# Minibinder design against a carboxymuconolactone decarboxylase-like protein

The target was a carboxymuconolactone decarboxylase-like domain-containing protein from Lactobacillales, with this sequence: MDKYEHGLKIREAVIGKEASQLVSDSLSDIAPILNQKTLLAFDEAESRSILTMQQREMITITTLLTQGDTTGQLRIHIQGALNVGLKRDEIVETFIHCLPYVGFPRVLNAISVAKEIFSKK

The starting design was an 88-residue helical minibinder: GVRAYMAIQERAIALINRLLKEVKDEDDRIRLKESRVRAKSILSMFEDIYAEGEESEEGQAKARRVAKFFRKFQRDFGKLLRRIAAKQ

Computed backbone of the complex, before any changes:
């Protein structure tokens, strides 16, 4: 299995097959090379195998929370955190843990996005 | 049915693999590799539907969504093939 195919399987495992295909569709006409680089990033992260998928998604949602202005990506990756086995309480606690380092507004925004994702069935 | 869509995607992947042995243009090669990723993903989604049973309400809804991905891929891939052919 080449590195792009492996990266695809990992992206699908994290964000789901349909969300993964939407990313590919959104980039295929304007920036196909960006889709390939994204798949490489997923392949490289898993190939290193030092962190688990759960640890990687916890870091990802923390980083997105810290940047701010990342609501779309945060939606995708909170769902990704659930997909790789993080519990709702663990996701909420991750955001609460960030409070002394990033402040109330960013944490409250992340909690709002989490509530939105948790309410979807 | 779904097996027909799977066969179409399998043929697209085979054609892409053949073209990658011949095509030298780097941009065309990038687009072919990207197309292969898309085709394999769509094939995988149809395979899931086939294995789960396409007759259920859930299977039918999923098939409608995957068909949209399929149609967009076929249009984009068709454009790419014409672009490559024009350089022959």
């Amino acid at each position: 299995m080449d590195k792009y195919e492996h990266g695809l399987k990992i992206r699908e495992a994290v964000i789901g097959k349909e969300a993964s295909q939407l990313v590919s569709d959104s980039l295929s006409d304007i920036a196909p090379i960006l889709n390939q680089k994204t798949l490489l990033a997923f392949d490289e992260a898993e190939s290193r195998s030092i962190l688990t998928m759960q640890q990687r998604e916890m870091i990802t949602i923390t980083t997105l929370l810290t940047q701010g202005d990342t609501t779309g990506q945060l939606r995708i990756h909170i769902q990704g955190a659930l997909n790789v086995g993080l519990k709702r309480d663990e996701i909420v606690e991750t955001f609460i843990h960030c409070l002394p380092y990033v402040g109330f507004p960013r944490v409250l925004n992340a909690i709002s996005v989490a509530k939105e994702i948790f309410s979807k069935k | 049915g779904v097996r027909a869509y799977m066969a179409i995607q399998e043929r697209a992947i085979a054609l892409i693999n053949r073209l990658l042995k011949e095509v030298k243009d780097e941009d065309d090669r990038i687009r072919l590799k990207e197309s292969r990723v898309r085709a394999k993903s769509i094939l995988s989604m149809f395979e899931d539907i086939y294995a789960e049973g396409e007759e259920s309400e859930e299977g039918q809804a999923k098939a409608r969504r995957v068909a949209k991905f399929f149609r967009k891929f076929q249009r984009d891939f068709g454009k790419l093939l014409r672009r490559i052919a024009a350089k022959q």

The site was a mostly helical surface near the target's N-terminus. It combined hydrophobic residues, including Leu8, Leu22, Pro32, Ile33 and Leu39, with a polar stretch that included Glu12, Lys17, Glu18, Gln21, Asp25 and Ser28. The binder's second helix lay along this surface, while its third helix reached target Glu18, Gln21, Leu22 and Asp25.

All structures and binding effects described here are computational predictions, not experimental findings. Each variant was made from the best design at that point, called the current lead, and compared with it.

## The polar stretch from target Lys17 to Asp25

With serine in place of binder Arg65, predicted binding affinity declined. The arginine, on the third helix, had formed a salt bridge with target Glu18. Serine is short and uncharged, so losing that pairing was a likely cause, although the variant had no reliable pose in which to check it.

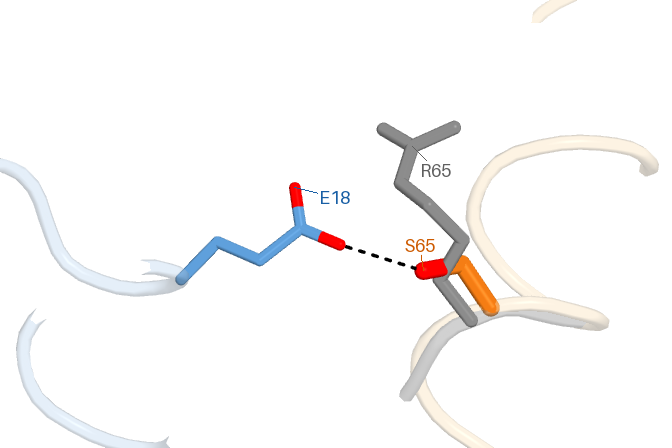
Serine in place of Arg65 near target Glu18, with the old side chain gray, the new one orange and target residues blue. Dashes in these pictures mark polar contacts in a single prediction; only those that persist from model to model count as bonds in the text.

Tyrosine in place of binder Ile42 was compared next, and the predicted advantage lay heavily with the current lead. The isoleucine, on the second helix, had packed against target Gln21. No dependable pose emerged for the variant. The long aromatic side chain may have needed more room than this part of the interface offered.

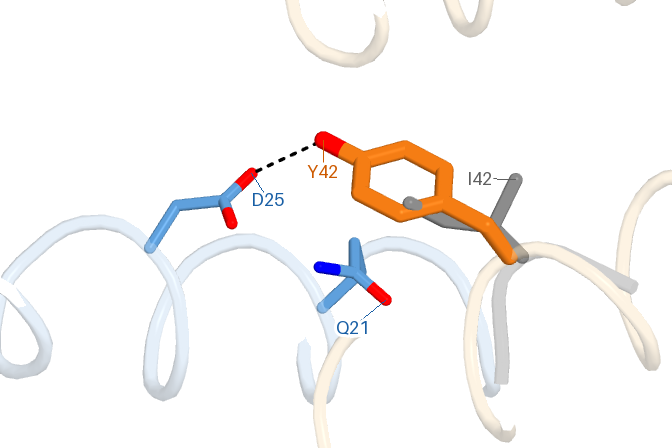
Tyrosine in place of Ile42, with target Gln21 and Asp25.

For the variant with phenylalanine in place of binder Met45, binding was expected to be weaker than the current lead's. Methionine had lain against target Lys17, Glu18 and Gln21. Its flexible chain can adapt to such long polar side chains, and a rigid ring may have fitted them less well, but the new pose was too uncertain to show this.

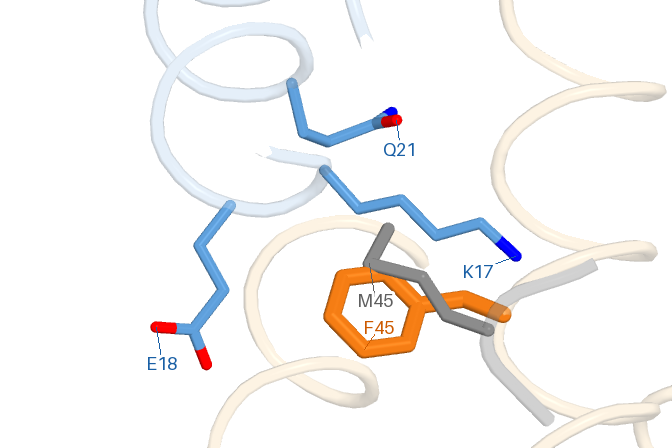
Phenylalanine in place of Met45, with target Lys17, Glu18 and Gln21.

Arginine in place of binder Lys72 left predicted binding essentially unaffected. The lysine had packed against target Asp25 from the third helix, and arginine kept that contact while adding a salt bridge to the same residue. The extra pairing brought no evident benefit, perhaps because binder Arg38 already paired with Asp25. The mutation was not kept.

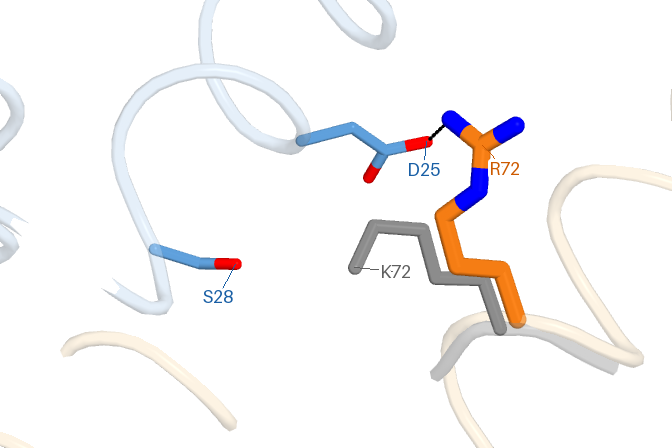
Arginine in place of Lys72, with target Asp25 and Ser28.

With histidine in place of binder Lys62, modelled affinity fell. This third-helix lysine had only grazed target Glu18, and the variant could not be placed with confidence. So slight a contact did not readily explain the result, though histidine, being mostly neutral, would have reduced the positive charge near the glutamate. The starting design remained the lead.

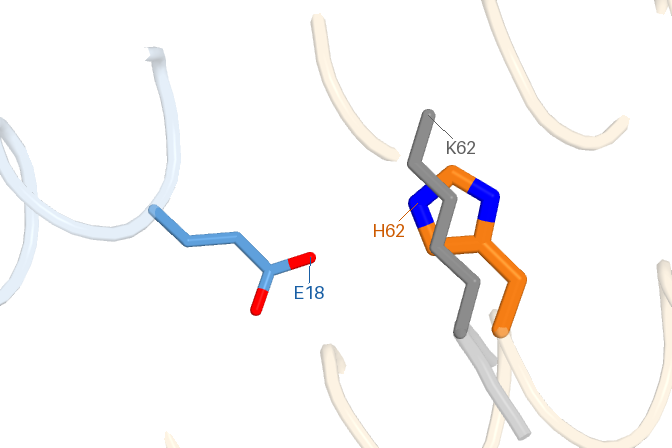
Histidine in place of Lys62 near target Glu18, with the variant laid onto the earlier design's pose.

## Around target Ser28 and Pro32, and the binder's third helix

Setting aspartate in place of binder Glu34 against the current lead, the predicted advantage went to the variant. The glutamate, on the second helix, had packed against target Ser28 and Pro32 and hydrogen-bonded to Asn35. Aspartate kept all of this and added a hydrogen bond to Ser28. Being one methylene shorter, it seems to have held the same charge at a better distance from the serine hydroxyl. This variant became the current lead.

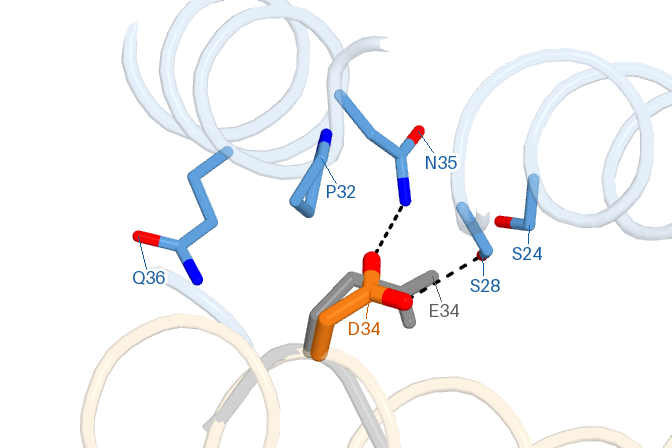
Aspartate in place of Glu34, with target Ser24, Ser28, Pro32, Asn35 and Gln36.

With leucine in place of binder Ala67, binding was expected to be on par with the current lead's. Neither residue made a consistent contact with the target from this third-helix position, so the added hydrophobic bulk had no target surface to cover. Alanine was retained.

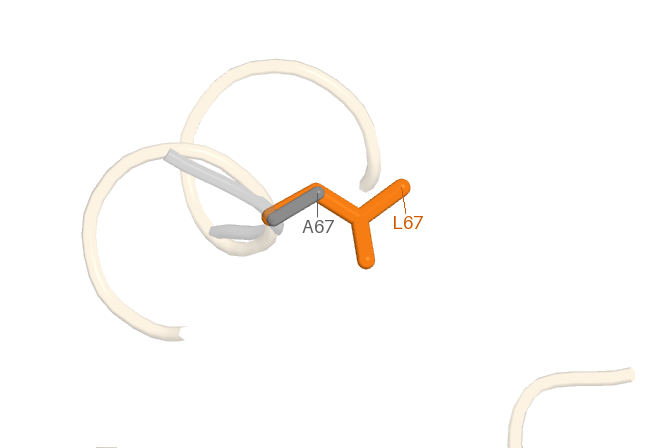
Leucine in place of Ala67, with no target residue close enough to be drawn.

## The central face of the site

One variant combined phenylalanine in place of binder Ile30, asparagine in place of Ser41 and glutamine in place of Phe69. The net prediction was much poorer binding. In the lead, Ile30 had packed against target Pro32 and Ile33, with a backbone hydrogen bond to Gln36. Ser41 had hydrogen-bonded to target Glu12 and Gln21, and Phe69 had covered target Glu18, Gln21 and Leu22. The mutations thus altered both ends and the middle of the interface at once. No trustworthy pose resulted, and the loss could not be assigned to any one of them.

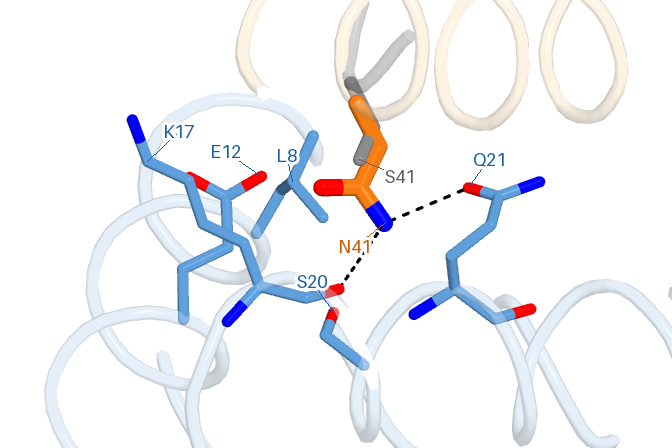
Asparagine in place of Ser41, with target Leu8, Glu12, Lys17, Ser20 and Gln21.

With glutamate in place of binder Arg38, predicted affinity dropped sharply. The arginine, in the middle of the second helix, had formed a salt bridge with target Asp25 and packed against Ser28. Glutamate packed against target Ser24 and hydrogen-bonded to Ser28, and binder Ser41 gained a contact with target Leu8. However, the new carboxylate sat close to that of Asp25. Turning an attraction into a repulsion probably outweighed the new contacts.

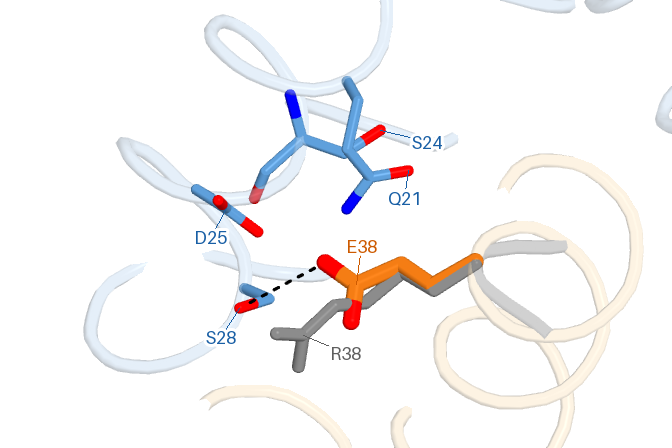
Glutamate in place of Arg38, with target Gln21, Ser24, Asp25 and Ser28.

The next variant had leucine in place of binder Arg38, tyrosine in place of Met45 and leucine in place of Phe69. The prediction favored the current lead by a wide margin. Leucine could not reproduce the salt bridge from position 38 to target Asp25. Tyrosine put a ring where methionine had fitted against target Lys17, Glu18 and Gln21, and leucine at 69 offered less surface than phenylalanine to target Glu18, Gln21 and Leu22. Any of these could have contributed, and the pose was too uncertain to help separate them.

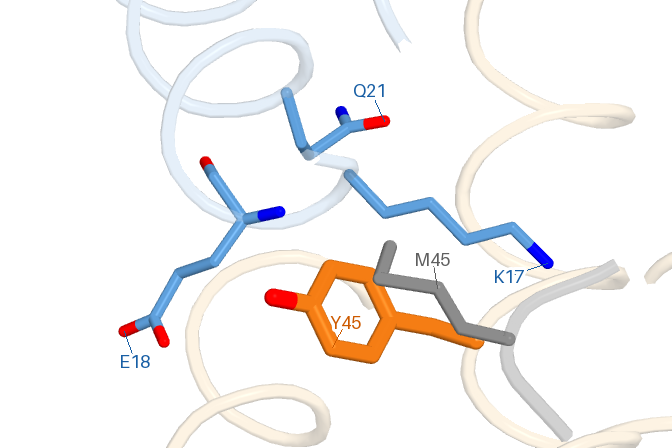
Tyrosine in place of Met45, with target Lys17, Glu18 and Gln21.

For alanine in place of binder Lys62, the expectation was weaker binding than the current lead's. The lysine's marginal contact with target Glu18 gave way to no consistent contact at all. Both histidine and alanine had now fared worse here, which suggested that the positive charge helped at a distance or supported the binder's own structure. The contacts alone did not account for it.

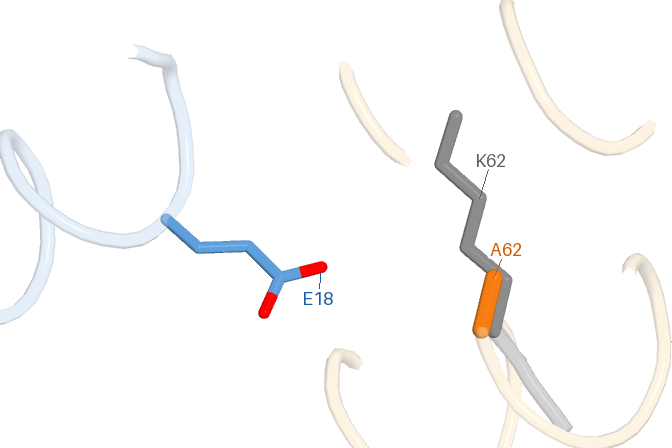
Alanine in place of Lys62, with target Glu18.

## The patch at target Tyr4 and the flanks of the interface

Glutamine in place of binder Met6, arginine in place of Lys33 and isoleucine in place of Val37 together gave improved predicted binding. Position 6, on the first helix, had no consistent target contact before or after. On the second helix, Lys33 had only brushed target Gln36, whereas arginine packed against Tyr4 and Gln36 and hydrogen-bonded to the latter. Isoleucine kept the valine's packing on target Leu8 and Leu39 and also reached Tyr4. Binder Asp34 lost its hydrogen bond to target Asn35.

Fuller coverage of the Tyr4 ring was a plausible source of the gain, but no single mutation could be credited. All three were carried into the new lead.

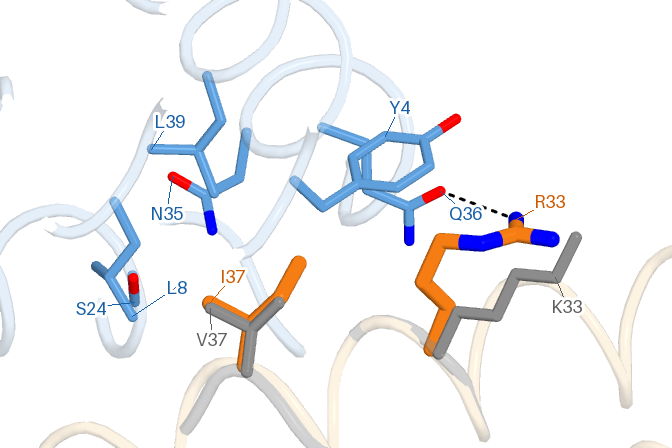
Isoleucine in place of Val37 and arginine in place of Lys33, with target Tyr4, Leu8, Ser24, Asn35, Gln36 and Leu39.

With arginine in place of binder Glu52, computed affinity held steady. Neither side chain engaged the target consistently from this second-helix position. That probably explained why a charge reversal mattered so little here and so much at position 38. Glutamate was retained.

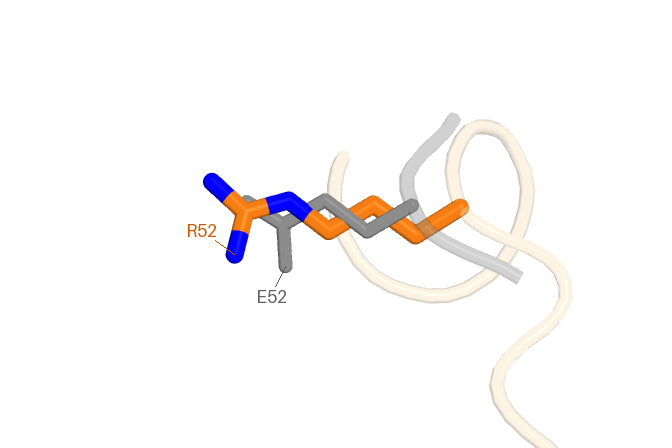
Arginine in place of Glu52, with no target residue near enough to be drawn.

Between tyrosine in place of binder Arg65 and the current lead, the predicted advantage went to the lead. Arginine had both packed against target Glu18 and formed a salt bridge with it. Tyrosine preserved only the packing, and binder Phe69 also lost its contact with Glu18. With a small and a large neutral residue both faring worse, position 65 appeared to need charge more than bulk.

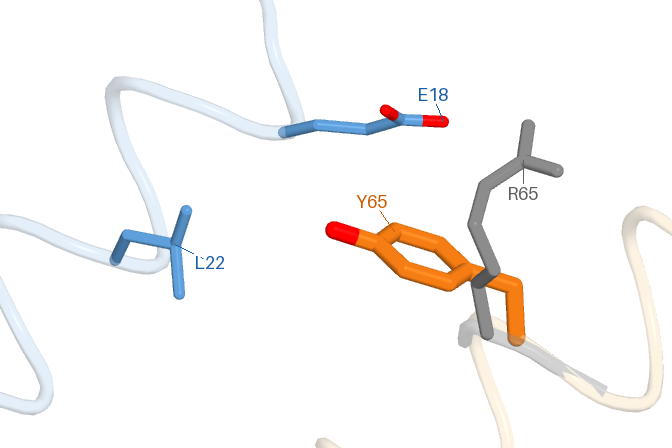
Tyrosine in place of Arg65, with target Glu18 and Leu22.

With methionine in place of binder Arg33, expected binding was about level with the current lead's. Methionine still packed against target Tyr4 but gave up the packing and hydrogen bond to Gln36. The hydrogen bond from binder Asp34 to target Ser28 and the salt bridge from binder Arg36 to target Asp2 also disappeared. These polar contacts seemed dispensable in this setting, and a long side chain against Tyr4 may have been enough. Arginine stayed in the lead.

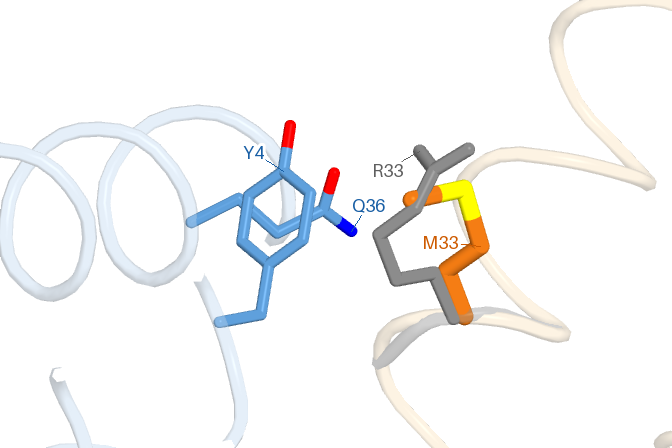
Methionine in place of Arg33, with target Tyr4 and Gln36.

## Around target Gln21, and the binder's C-terminus

The predicted result of glycine in place of binder Ser41 was improved binding. Serine had hydrogen-bonded to target Glu12 and Gln21, while glycine made only faint contact with those residues and Leu8. Its neighbors, however, made new bonds. Binder Arg38 gained a backbone hydrogen bond to target Gln21, and binder Ser44 gained a hydrogen bond to Glu12 and a backbone hydrogen bond to Lys17. Binder Ile42 lost its packing on Gln21.

Glycine usually costs a helix some stability, but removing the side chain here may have let the helix settle more favorably against the target. This variant became the current lead.

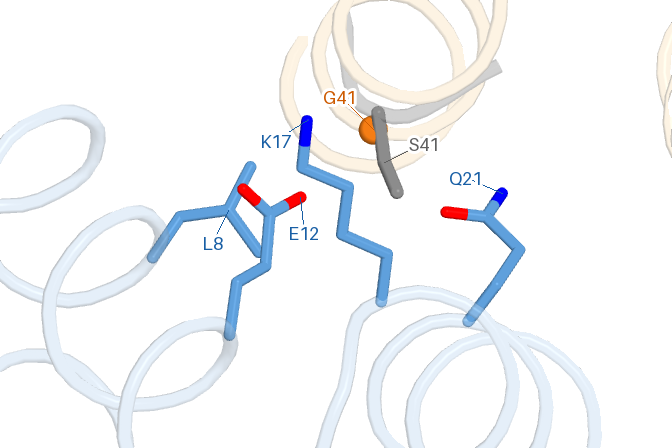
Glycine in place of Ser41, with target Leu8, Glu12, Lys17 and Gln21.

With threonine in place of binder Arg38, aspartate in place of Met45 and isoleucine in place of Phe69, predicted affinity declined steeply. Arg38 had been engaging target Gln21, Asp25 and Ser28, Met45 had packed against Lys17 and Gln21, and Phe69 against Glu18, Gln21 and Leu22. All three replacements were smaller, and together they removed a positive charge and added a negative one beside a largely acidic surface. These were plausible liabilities, but the variant had no convincing pose and their separate effects were unknown.

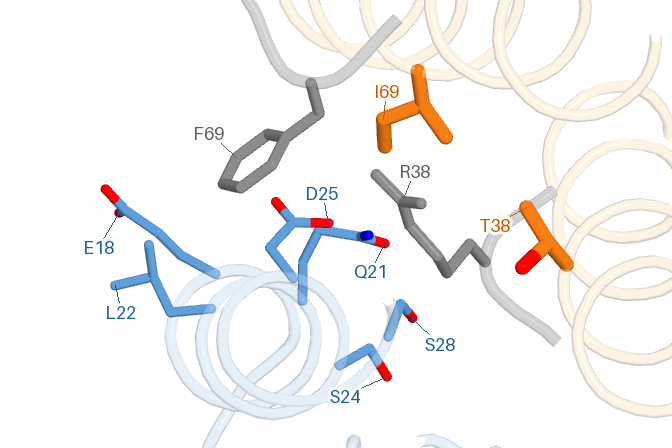
Threonine in place of Arg38 and isoleucine in place of Phe69, with target Glu18, Gln21, Leu22, Ser24, Asp25 and Ser28.

Another variant carried tyrosine in place of binder Arg38, valine in place of Phe69 and asparagine in place of Lys72. In predicted binding, the current lead came out ahead. Tyrosine kept the backbone hydrogen bond to target Gln21, and it packed against and hydrogen-bonded to Asp25, but the salt bridge and the Ser28 contacts were gone. Valine reached only Gln21 of the three target residues that phenylalanine had covered. Asparagine lost the lysine's contact with Asp25, and binder Met45 no longer packed against target Lys17. The tyrosine's bond to Asp25 may have softened the loss, though no mutation was isolated.

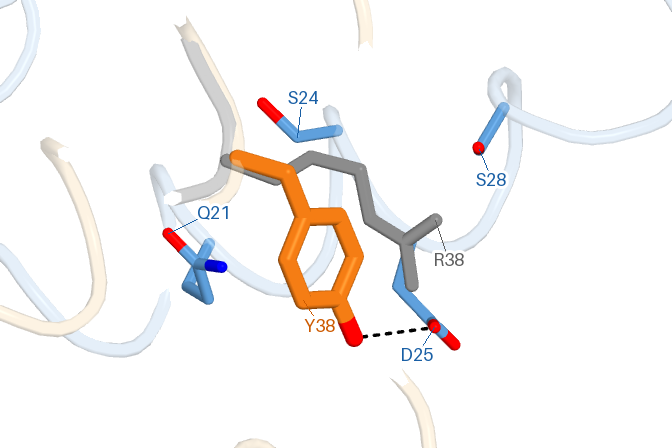
Tyrosine in place of Arg38, with target Gln21, Ser24, Asp25 and Ser28.

For serine in place of binder Lys87, binding was expected to match the current lead's. This position, at the end of the third helix, made no consistent target contact with either side chain. The mutation was not carried forward.

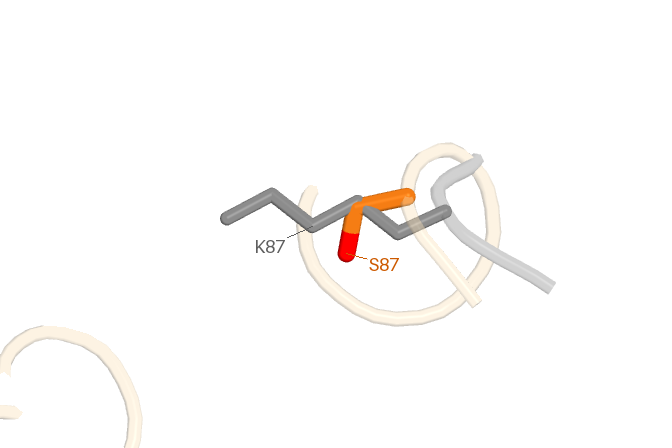
Serine in place of Lys87, with no target residue within drawing range.

## The resulting design

The best design overall was the lead that acquired glycine in place of Ser41. It also carried glutamine in place of Met6, arginine in place of Lys33, aspartate in place of Glu34 and isoleucine in place of Val37. It was predicted to bind far better than the starting design, and its interface was modelled with confidence.

Its sequence was: GVRAYQAIQERAIALINRLLKEVKDEDDRIRLRDSRIRAKGILSMFEDIYAEGEESEEGQAKARRVAKFFRKFQRDFGKLLRRIAAKQ

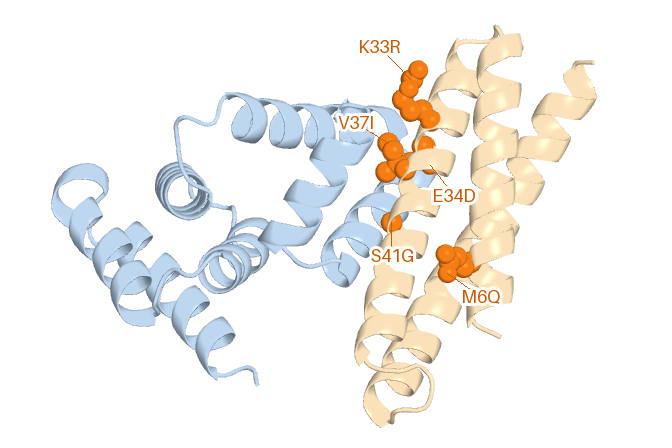
The whole final complex, with the target pale blue, the binder pale orange and the side chains that differ from the start shown as orange spheres.

## What this target wants from a binder

The predictions favored positive charge facing the target's acidic residues, above all binder Arg38 against target Asp25 and Arg65 against Glu18. Binder Lys62 was also worth keeping despite its slight contact, while lysine and arginine served about equally at 72. The final model had further salt bridges, none tested by mutation, from binder Lys40 to target Glu5 and from binder Glu47 and Asp48 to target Lys17.

Along the second helix, the predictions preferred the shorter aspartate at binder position 34, beside target Ser28 and Pro32, and glycine over serine at 41, where neighboring Ser44 then bonded to target Glu12 and Lys17. They were consistent with covering target Tyr4 using isoleucine at 37 and a long side chain, arginine or methionine, at 33. Flexible Met45 suited target Lys17 and Gln21. Binder Ile30 on target Pro32 and Phe69 across target Glu18, Gln21 and Leu22 looked worth preserving, although both were changed only in combinations.

The predictions argued against an acidic residue at binder position 38, neutral replacements at 62 and 65, and aromatic rings at 42 and 45. Mutations away from the interface, at 52, 67 and 87, offered no predicted gain.